User: The target is a HEPN domain-containing protein from Actinomycetes.

Target sequence: MVLQVGVRALQKRRDQLRDSAESVDSDDALGDVATVCLLLFYAAECGLKERLLVRQGRRDSAAMEATHDLRKLAKELRLPRVMGARLDRLQSCRMNPPMRGSVALADLHQAWRYGAKLDSADEKEAQEALRALISWCEQD

Starting minibinder: MMTVEQIRKLGSSSNFKSKEDKREVLLAALRQHASDMHELIGLVSDSDFKKKFELLKSLIREAR

Here is the predicted structure of the unmutated complex.
Amino acid sequence: MVLQVGVRALQKRRDQLRDSAESVDSDDALGDVATVCLLLFYAAECGLKERLLVRQGRRDSAAMEATHDLRKLAKELRLPRVMGARLDRLQSCRMNPPMRGSVALADLHQAWRYGAKLDSADEKEAQEALRALISWCEQD
Amino acid sequence: MMTVEQIRKLGSSSNFKSKEDKREVLLAALRQHASDMHELIGLVSDSDFKKKFELLKSLIREAR
């Protein structure tokens, strides 16, 4: 049986991680997009998992898998079509040369963990989508 | 697994060639620590998360 973290804990973690991302983003000396996006990714994951627990009424908390697939989480929550389309566009974020290929949304946290350089437009869209997910989680 | 004291010592070290060099090292450490926290985000107790989050904040502070 997976140890279950409660709704309040996930809400608090979402907020703490999001606030940390903003602290890094607003500090000219730090200015590290990978770090900002990584913290936003984790904040969004906390928020989506919290929304799932609320909708499940805590009766099926054991079904909350340890997953980083934000698209899968969002699909289970049946997010608005506009948000779903936004996430679909993130399934192939391009890496900058000399790196080759692209990174799926589910793997972006690994790319950012190691400071990978992604296409700036794709990365900006990913960052904006993560912030939108967090905001959606806050509004219900 | 760095402690808060180890982070403070690293941040005050004079072994770095520049502030930018120190920042890069601390930001990389920050990303690794955040990833470690993330692996346990839905499983870790509130007290353990609080400790890990204090380390995260210390890394941000020292990377400045």

Model: All structures and binding outcomes here are computed, and none has been checked by experiment.

User: Do His38→Met and Lys50→Gln make this a weaker binder in the predictions?

Model: No, it is predicted to be plainly stronger. In the binder's second helix, Met38 gives up histidine's hydrogen bonds to target Glu45 and His68 but packs against Tyr42, Glu45 and Cys46. In its third helix, Gln50 hydrogen-bonds to target Gln16, where lysine had no lasting partner. Either change could be responsible, and both enter the design to beat, which I call the reference.

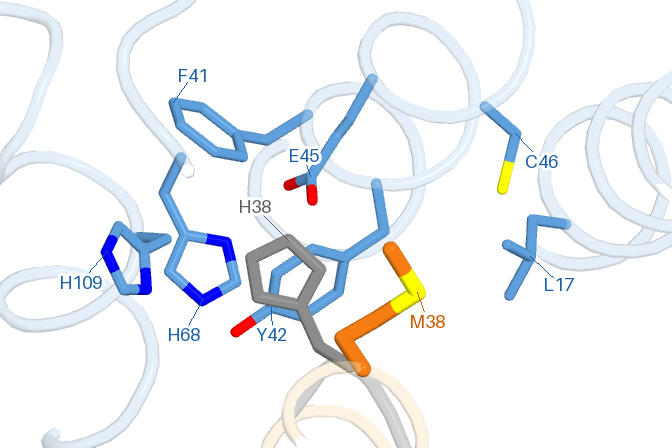
His38→Met near target Tyr42, Glu45, Cys46 and His68, with the old side chain gray, the new one orange and target residues blue. Throughout, dashed lines are the polar contacts of just the one model drawn; only those that persist from model to model count as bonds in the text.

User: What's the verdict on Met38→Ile with Phe53→Pro?

Model: Very unfavorable: predicted binding is far weaker. The variant has no reliable bound arrangement, so its contacts can't be read. Proline probably disrupts the third helix, where Phe53 rested against target Gln16, though branched isoleucine may also fit poorly in methionine's place.

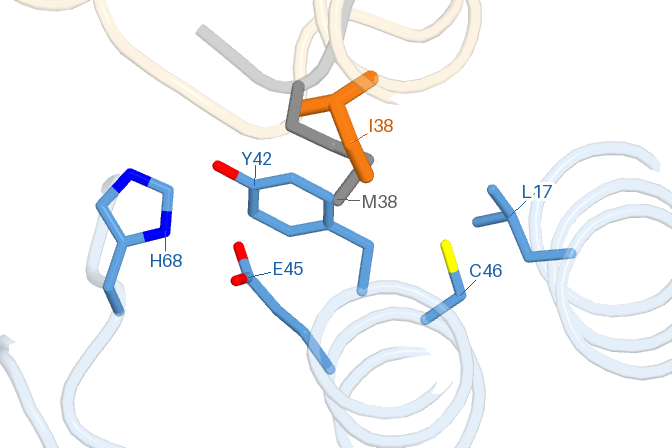
Met38→Ile, with target Tyr42, Glu45 and Cys46.

User: Tell me whether Ser35→Asp with Met38→Phe leaves binding better or worse than the reference.

Model: Worse, as modelled. Asp35 forms a salt bridge with target Arg113 and hydrogen-bonds to Tyr42 and His109. Phe38, however, trades target Glu45 and Cys46 for Leu17, and binder Ala34 loses Tyr42. The rigid ring may sit less well than flexible methionine, but the aspartate could share the blame.

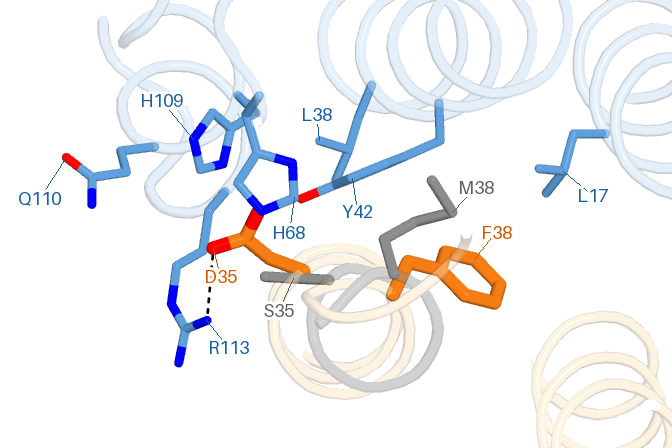
Met38→Phe and Ser35→Asp, with target Leu17, Tyr42, His109 and Arg113.

User: Does Leu27→Met weaken or strengthen binding?

Model: Neither; predicted binding holds steady. From the second helix, methionine keeps leucine's contact with target Asp32 and also reaches Val24 and Thr35. Binder Ile41 and Leu56 lose packing elsewhere, perhaps offsetting that. The reference keeps leucine.

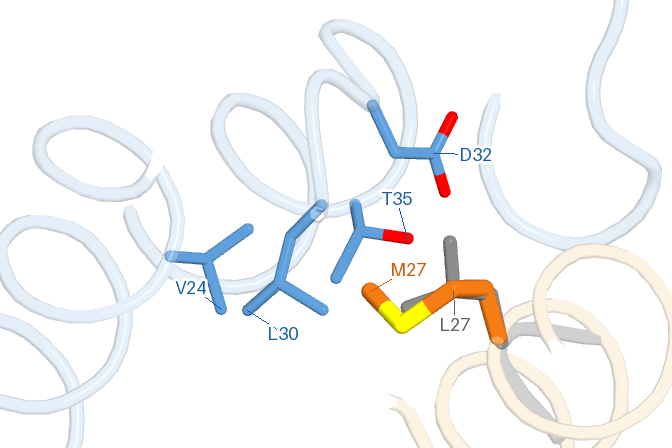
Leu27→Met, with target Val24, Asp32 and Thr35.

User: Compare Arg31→Gln with the reference: which binds more tightly?

Model: The reference, by a wide predicted margin. Binder Arg31, in the second helix, forms a salt bridge with target Asp32 and hydrogen-bonds to Thr35 and the backbone of Trp112 and Arg113. Glutamine still hydrogen-bonds to Asp32 and Thr35, but loses the charge pairing and the backbone bonds. This site seems to need arginine's reach and positive charge.

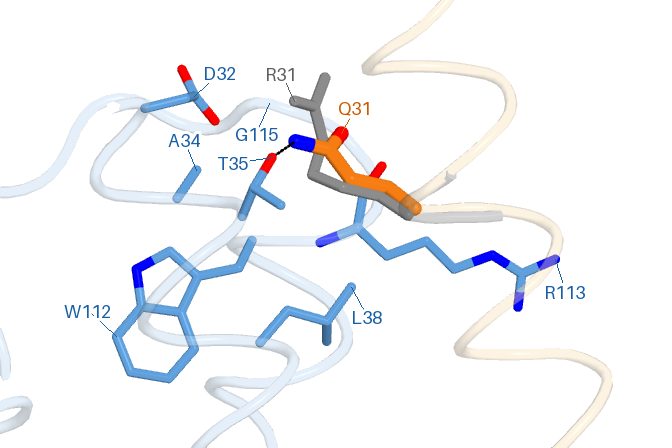
Arg31→Gln, with target Asp32, Thr35, Trp112 and Arg113.

User: Might Leu43→Met make the binder weaker?

Model: Not weaker, just about equivalent in the prediction. In the loop between the binder's second and third helices, leucine only grazes target Glu65, while methionine packs against Val2. Binder Gln32 also loses its hydrogen bond to target Arg113. The position looks peripheral, and leucine stays.

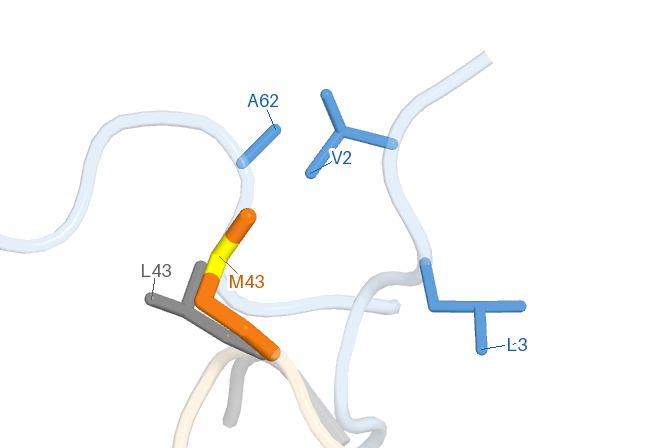
Leu43→Met, with target Val2, Leu3 and Ala62.

User: And the verdict on Val44→Leu with Phe49→Ala?

Model: Favorable: stronger binding is expected. Loop residue 44 keeps its backbone hydrogen bond to target Arg13. Ala49, in the third helix, largely gives up phenylalanine's packing on that arginine, while binder Phe53 gains contact with Arg13 and Leu17. Removing one ring may let the other settle in, although neither mutation appears alone. Both join the reference.

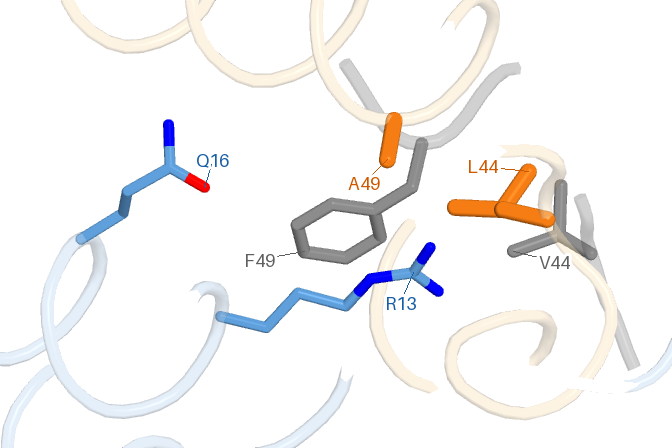
Val44→Leu and Phe49→Ala, with target Arg13 and Gln16.

User: Is binding better or worse with Leu27→Trp?

Model: Neither; modelled binding looks about equal. Tryptophan spreads beyond target Asp32 onto Val24, Gly31 and Thr35, but binder Arg23 loses its hold on target Ala29. As with methionine, covering more surface brings no clear benefit, so leucine remains.

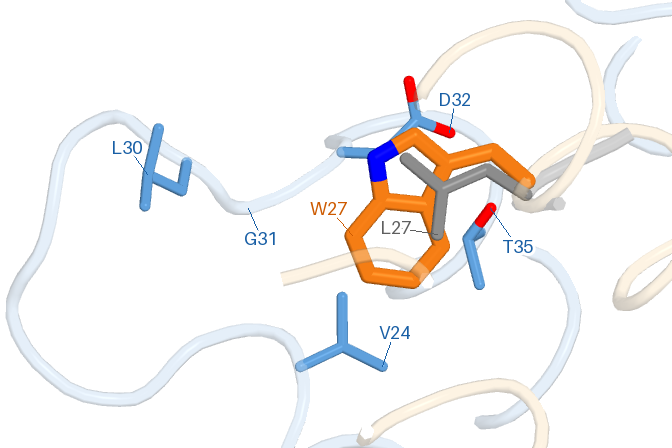
Leu27→Trp, with target Val24, Gly31, Asp32 and Thr35.

User: Do Leu43→Gln and Asp46→Val weaken or strengthen binding?

Model: They weaken it, according to the prediction. Binder Asp46, at the start of the third helix, forms a salt bridge with target Arg13, whereas valine merely brushes Ala9. Gln43 loses leucine's faint contacts with the target's N-terminal residues. The missing charge pair is the likelier cause, though the effects aren't separated.

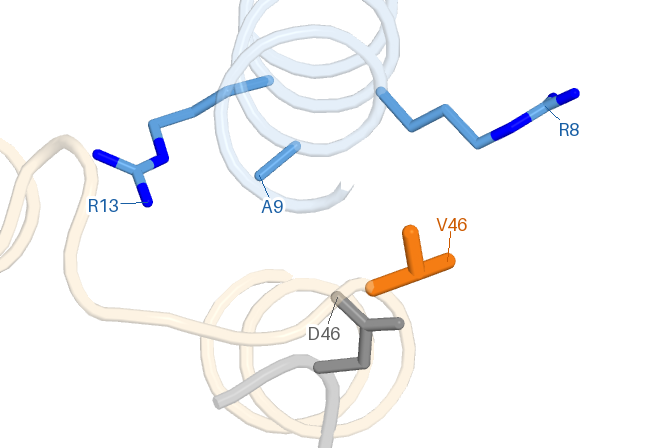
Asp46→Val, with target Arg8, Ala9 and Arg13.

User: Which binds more tightly, the reference or a variant with Glu39→Ile and Ile60→Ser?

Model: The reference is predicted to be far tighter. The variant finds no dependable placement on the target. Binder Glu39 only skimmed target His68, while Ile60, in the third helix, packed against Ser20 and Val24. Small, polar serine may undermine that packing or the binder's own fold, but either mutation could contribute.

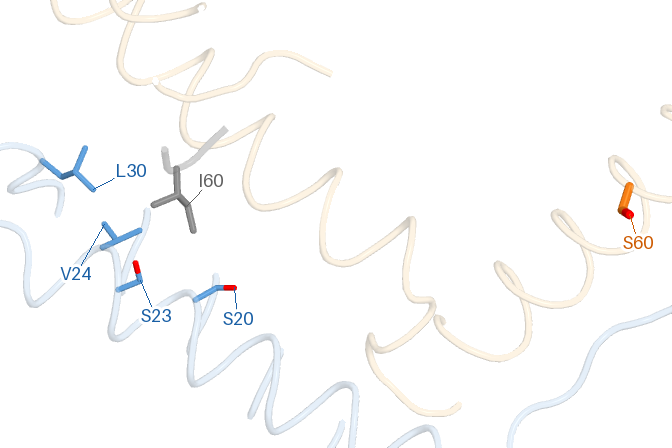
Ile60→Ser, with the variant laid onto the earlier design's pose near target Ser20, Ser23 and Val24.

User: I wonder whether Leu27→Trp together with Ser35→Ala gives a weaker binder.

Model: No, the computed result is much the same. Tryptophan makes the same broad contacts as before. Ala35 still packs against target Arg113 but loses serine's hydrogen bond to it and the contact with Tyr42, while binder Gln32 regains a bond to Arg113. Since tryptophan alone is also neutral, the serine hydroxyl appears dispensable. Neither mutation is kept.

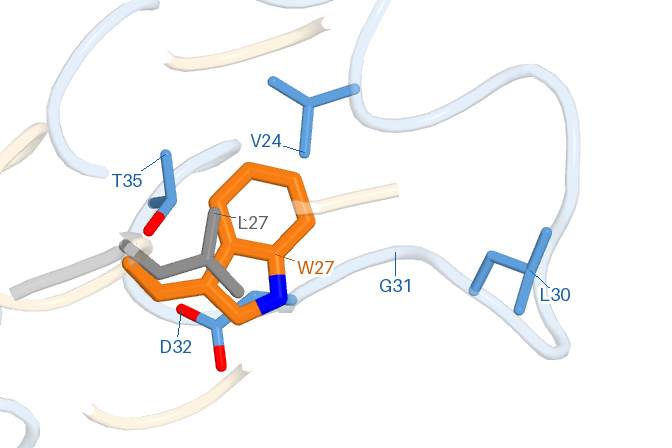
Leu27→Trp, with target Val24, Gly31, Asp32 and Thr35.

User: What's the verdict on Arg31→Ile with Ser45→Gln?

Model: Strongly unfavorable: much weaker predicted binding. Ile31 packs against target Leu38 and Arg113 but can make neither the salt bridge to Asp32 nor arginine's hydrogen bonds, and the binder shifts position. In the loop, Gln45 loses only a glancing contact with target Arg13. Given the result with glutamine at position 31, losing arginine is probably the main cost.

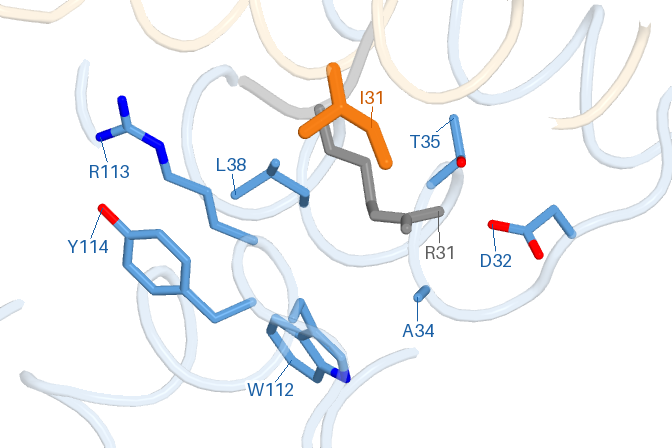
Arg31→Ile, with target Asp32, Thr35, Leu38 and Arg113.

User: Do Asp46→Glu and Phe53→Met leave binding better or worse?

Model: Neither; it is predicted to stay about level. Glu46 keeps the salt bridge to target Arg13 and adds one to Lys12. Met53 holds on to target Gln16 and Leu17 but loses Arg13, as do the backbone hydrogen bonds from binder Ile41 and Leu44. Gains and losses may cancel, and the reference stands.

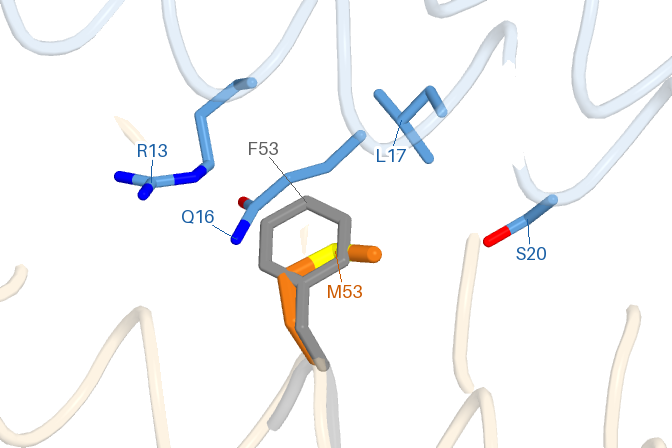
Phe53→Met, with target Arg13, Gln16 and Leu17.

User: Does Gln32→Glu weaken or strengthen binding?

Model: Expected binding is essentially unchanged. In the second helix, glutamate turns a marginal contact with target Arg113 into a salt bridge. Charge pairs exposed to water often gain little, which may be the case here. Glutamine stays.

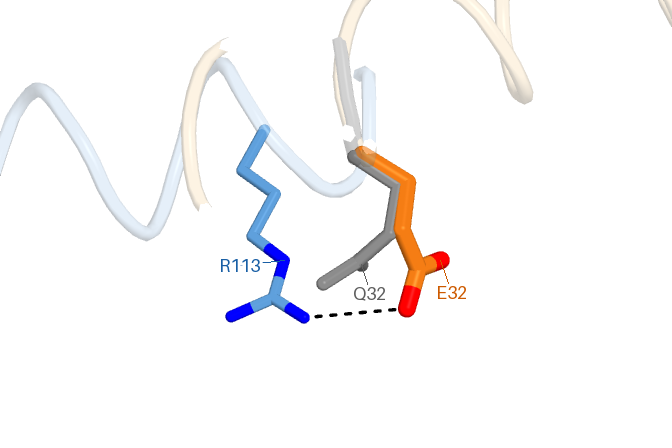
Gln32→Glu, with target Arg113.

User: Compare His33→Leu with the reference: which binds more tightly?

Model: The His33→Leu variant is plainly tighter in the prediction, and becomes the reference. Neither side chain has a stable contact with the target, so direct contacts don't explain it. The binder shifts: its Arg23 gains a hydrogen bond to the backbone of target Leu30, Gln32 bonds to Arg113, and Ala34 packs against Leu38. Some contacts go, including binder Arg31's bond to target Trp112. Leucine may stabilize the second helix or change how the binder's helices pack.

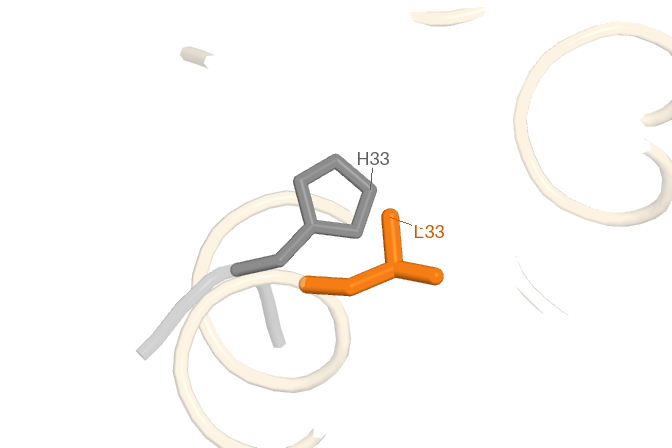
His33→Leu, with no target residue close enough to be drawn.

User: Would Leu40→Val with Arg61→Thr make it a weaker binder?

Model: Yes, it is modelled as weaker. Binder Arg61, late in the third helix, forms a salt bridge with target Asp27 and packs against Ala29, and threonine does neither. Val40, in the second helix, loses leucine's slight touch on target Arg13, and the binder moves again. The lost salt bridge is a plausible cause, though both new residues also suit helices less well. Neither is kept.

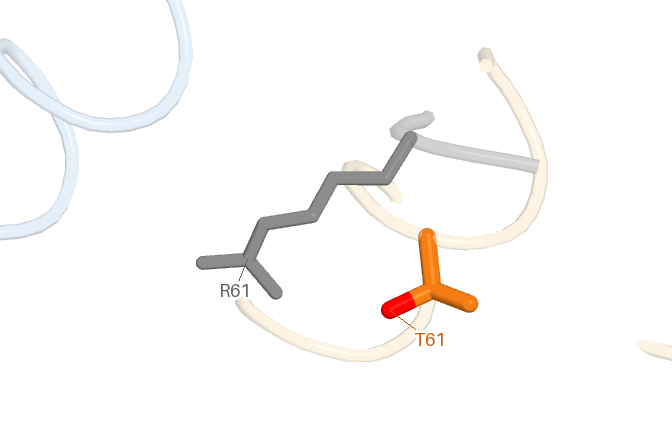
Arg61→Thr, with the old binder laid onto the new pose and no target residue close enough to be drawn.

User: Which design comes out best overall?

Model: The one carrying His33→Leu, His38→Met, Val44→Leu, Phe49→Ala and Lys50→Gln. It is predicted to bind far better than the starting design, with a confidently modelled interface.

Final sequence: MMTVEQIRKLGSSSNFKSKEDKREVLLAALRQLASDMMELIGLLSDSDAQKKFELLKSLIREAR

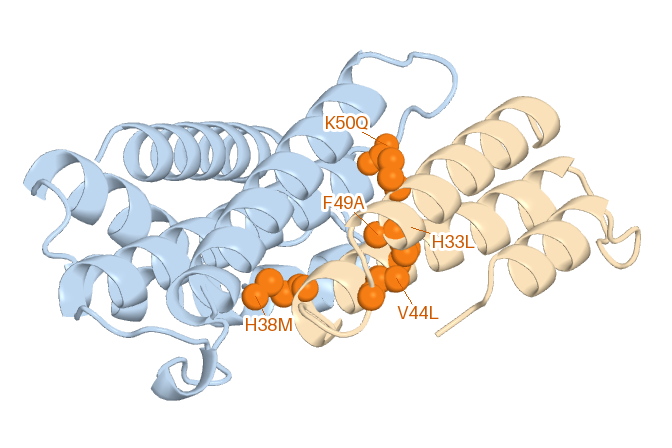
The whole final complex, with the target pale blue, the binder pale orange and side chains that differ from the start as orange spheres.

User: What does this target want from a binder?

Model: The predictions most clearly favor arginine at binder position 31, pairing with target Asp32 and lying against Thr35, Leu38 and Arg113. They also appear to favor an acidic residue at 46 facing target Arg13, and arginine at 61 facing Asp27, though that evidence comes from paired mutations.

Around these charges, the best design sets flexible, nonpolar Met38 against target Tyr42, Glu45 and Cys46, and polar Gln50 against Gln16. Binder Met37 and Leu44 hold target Arg13 through their backbones. In the third helix, small Ala49 accompanies hydrophobic Phe53 and Ile60, which end up on the target's stretch from Ser20 to Leu30. Leucine is preferred over histidine at 33, apparently for an indirect effect.

Extra bulk at binder position 27, methionine at 43 and a negative charge at 32 bring no predicted gain. The predictions argue most firmly against replacing Arg31. More tentatively, they warn against removing the charge at 46 or 61, and against proline at 53, serine at 60, or isoleucine or phenylalanine at 38.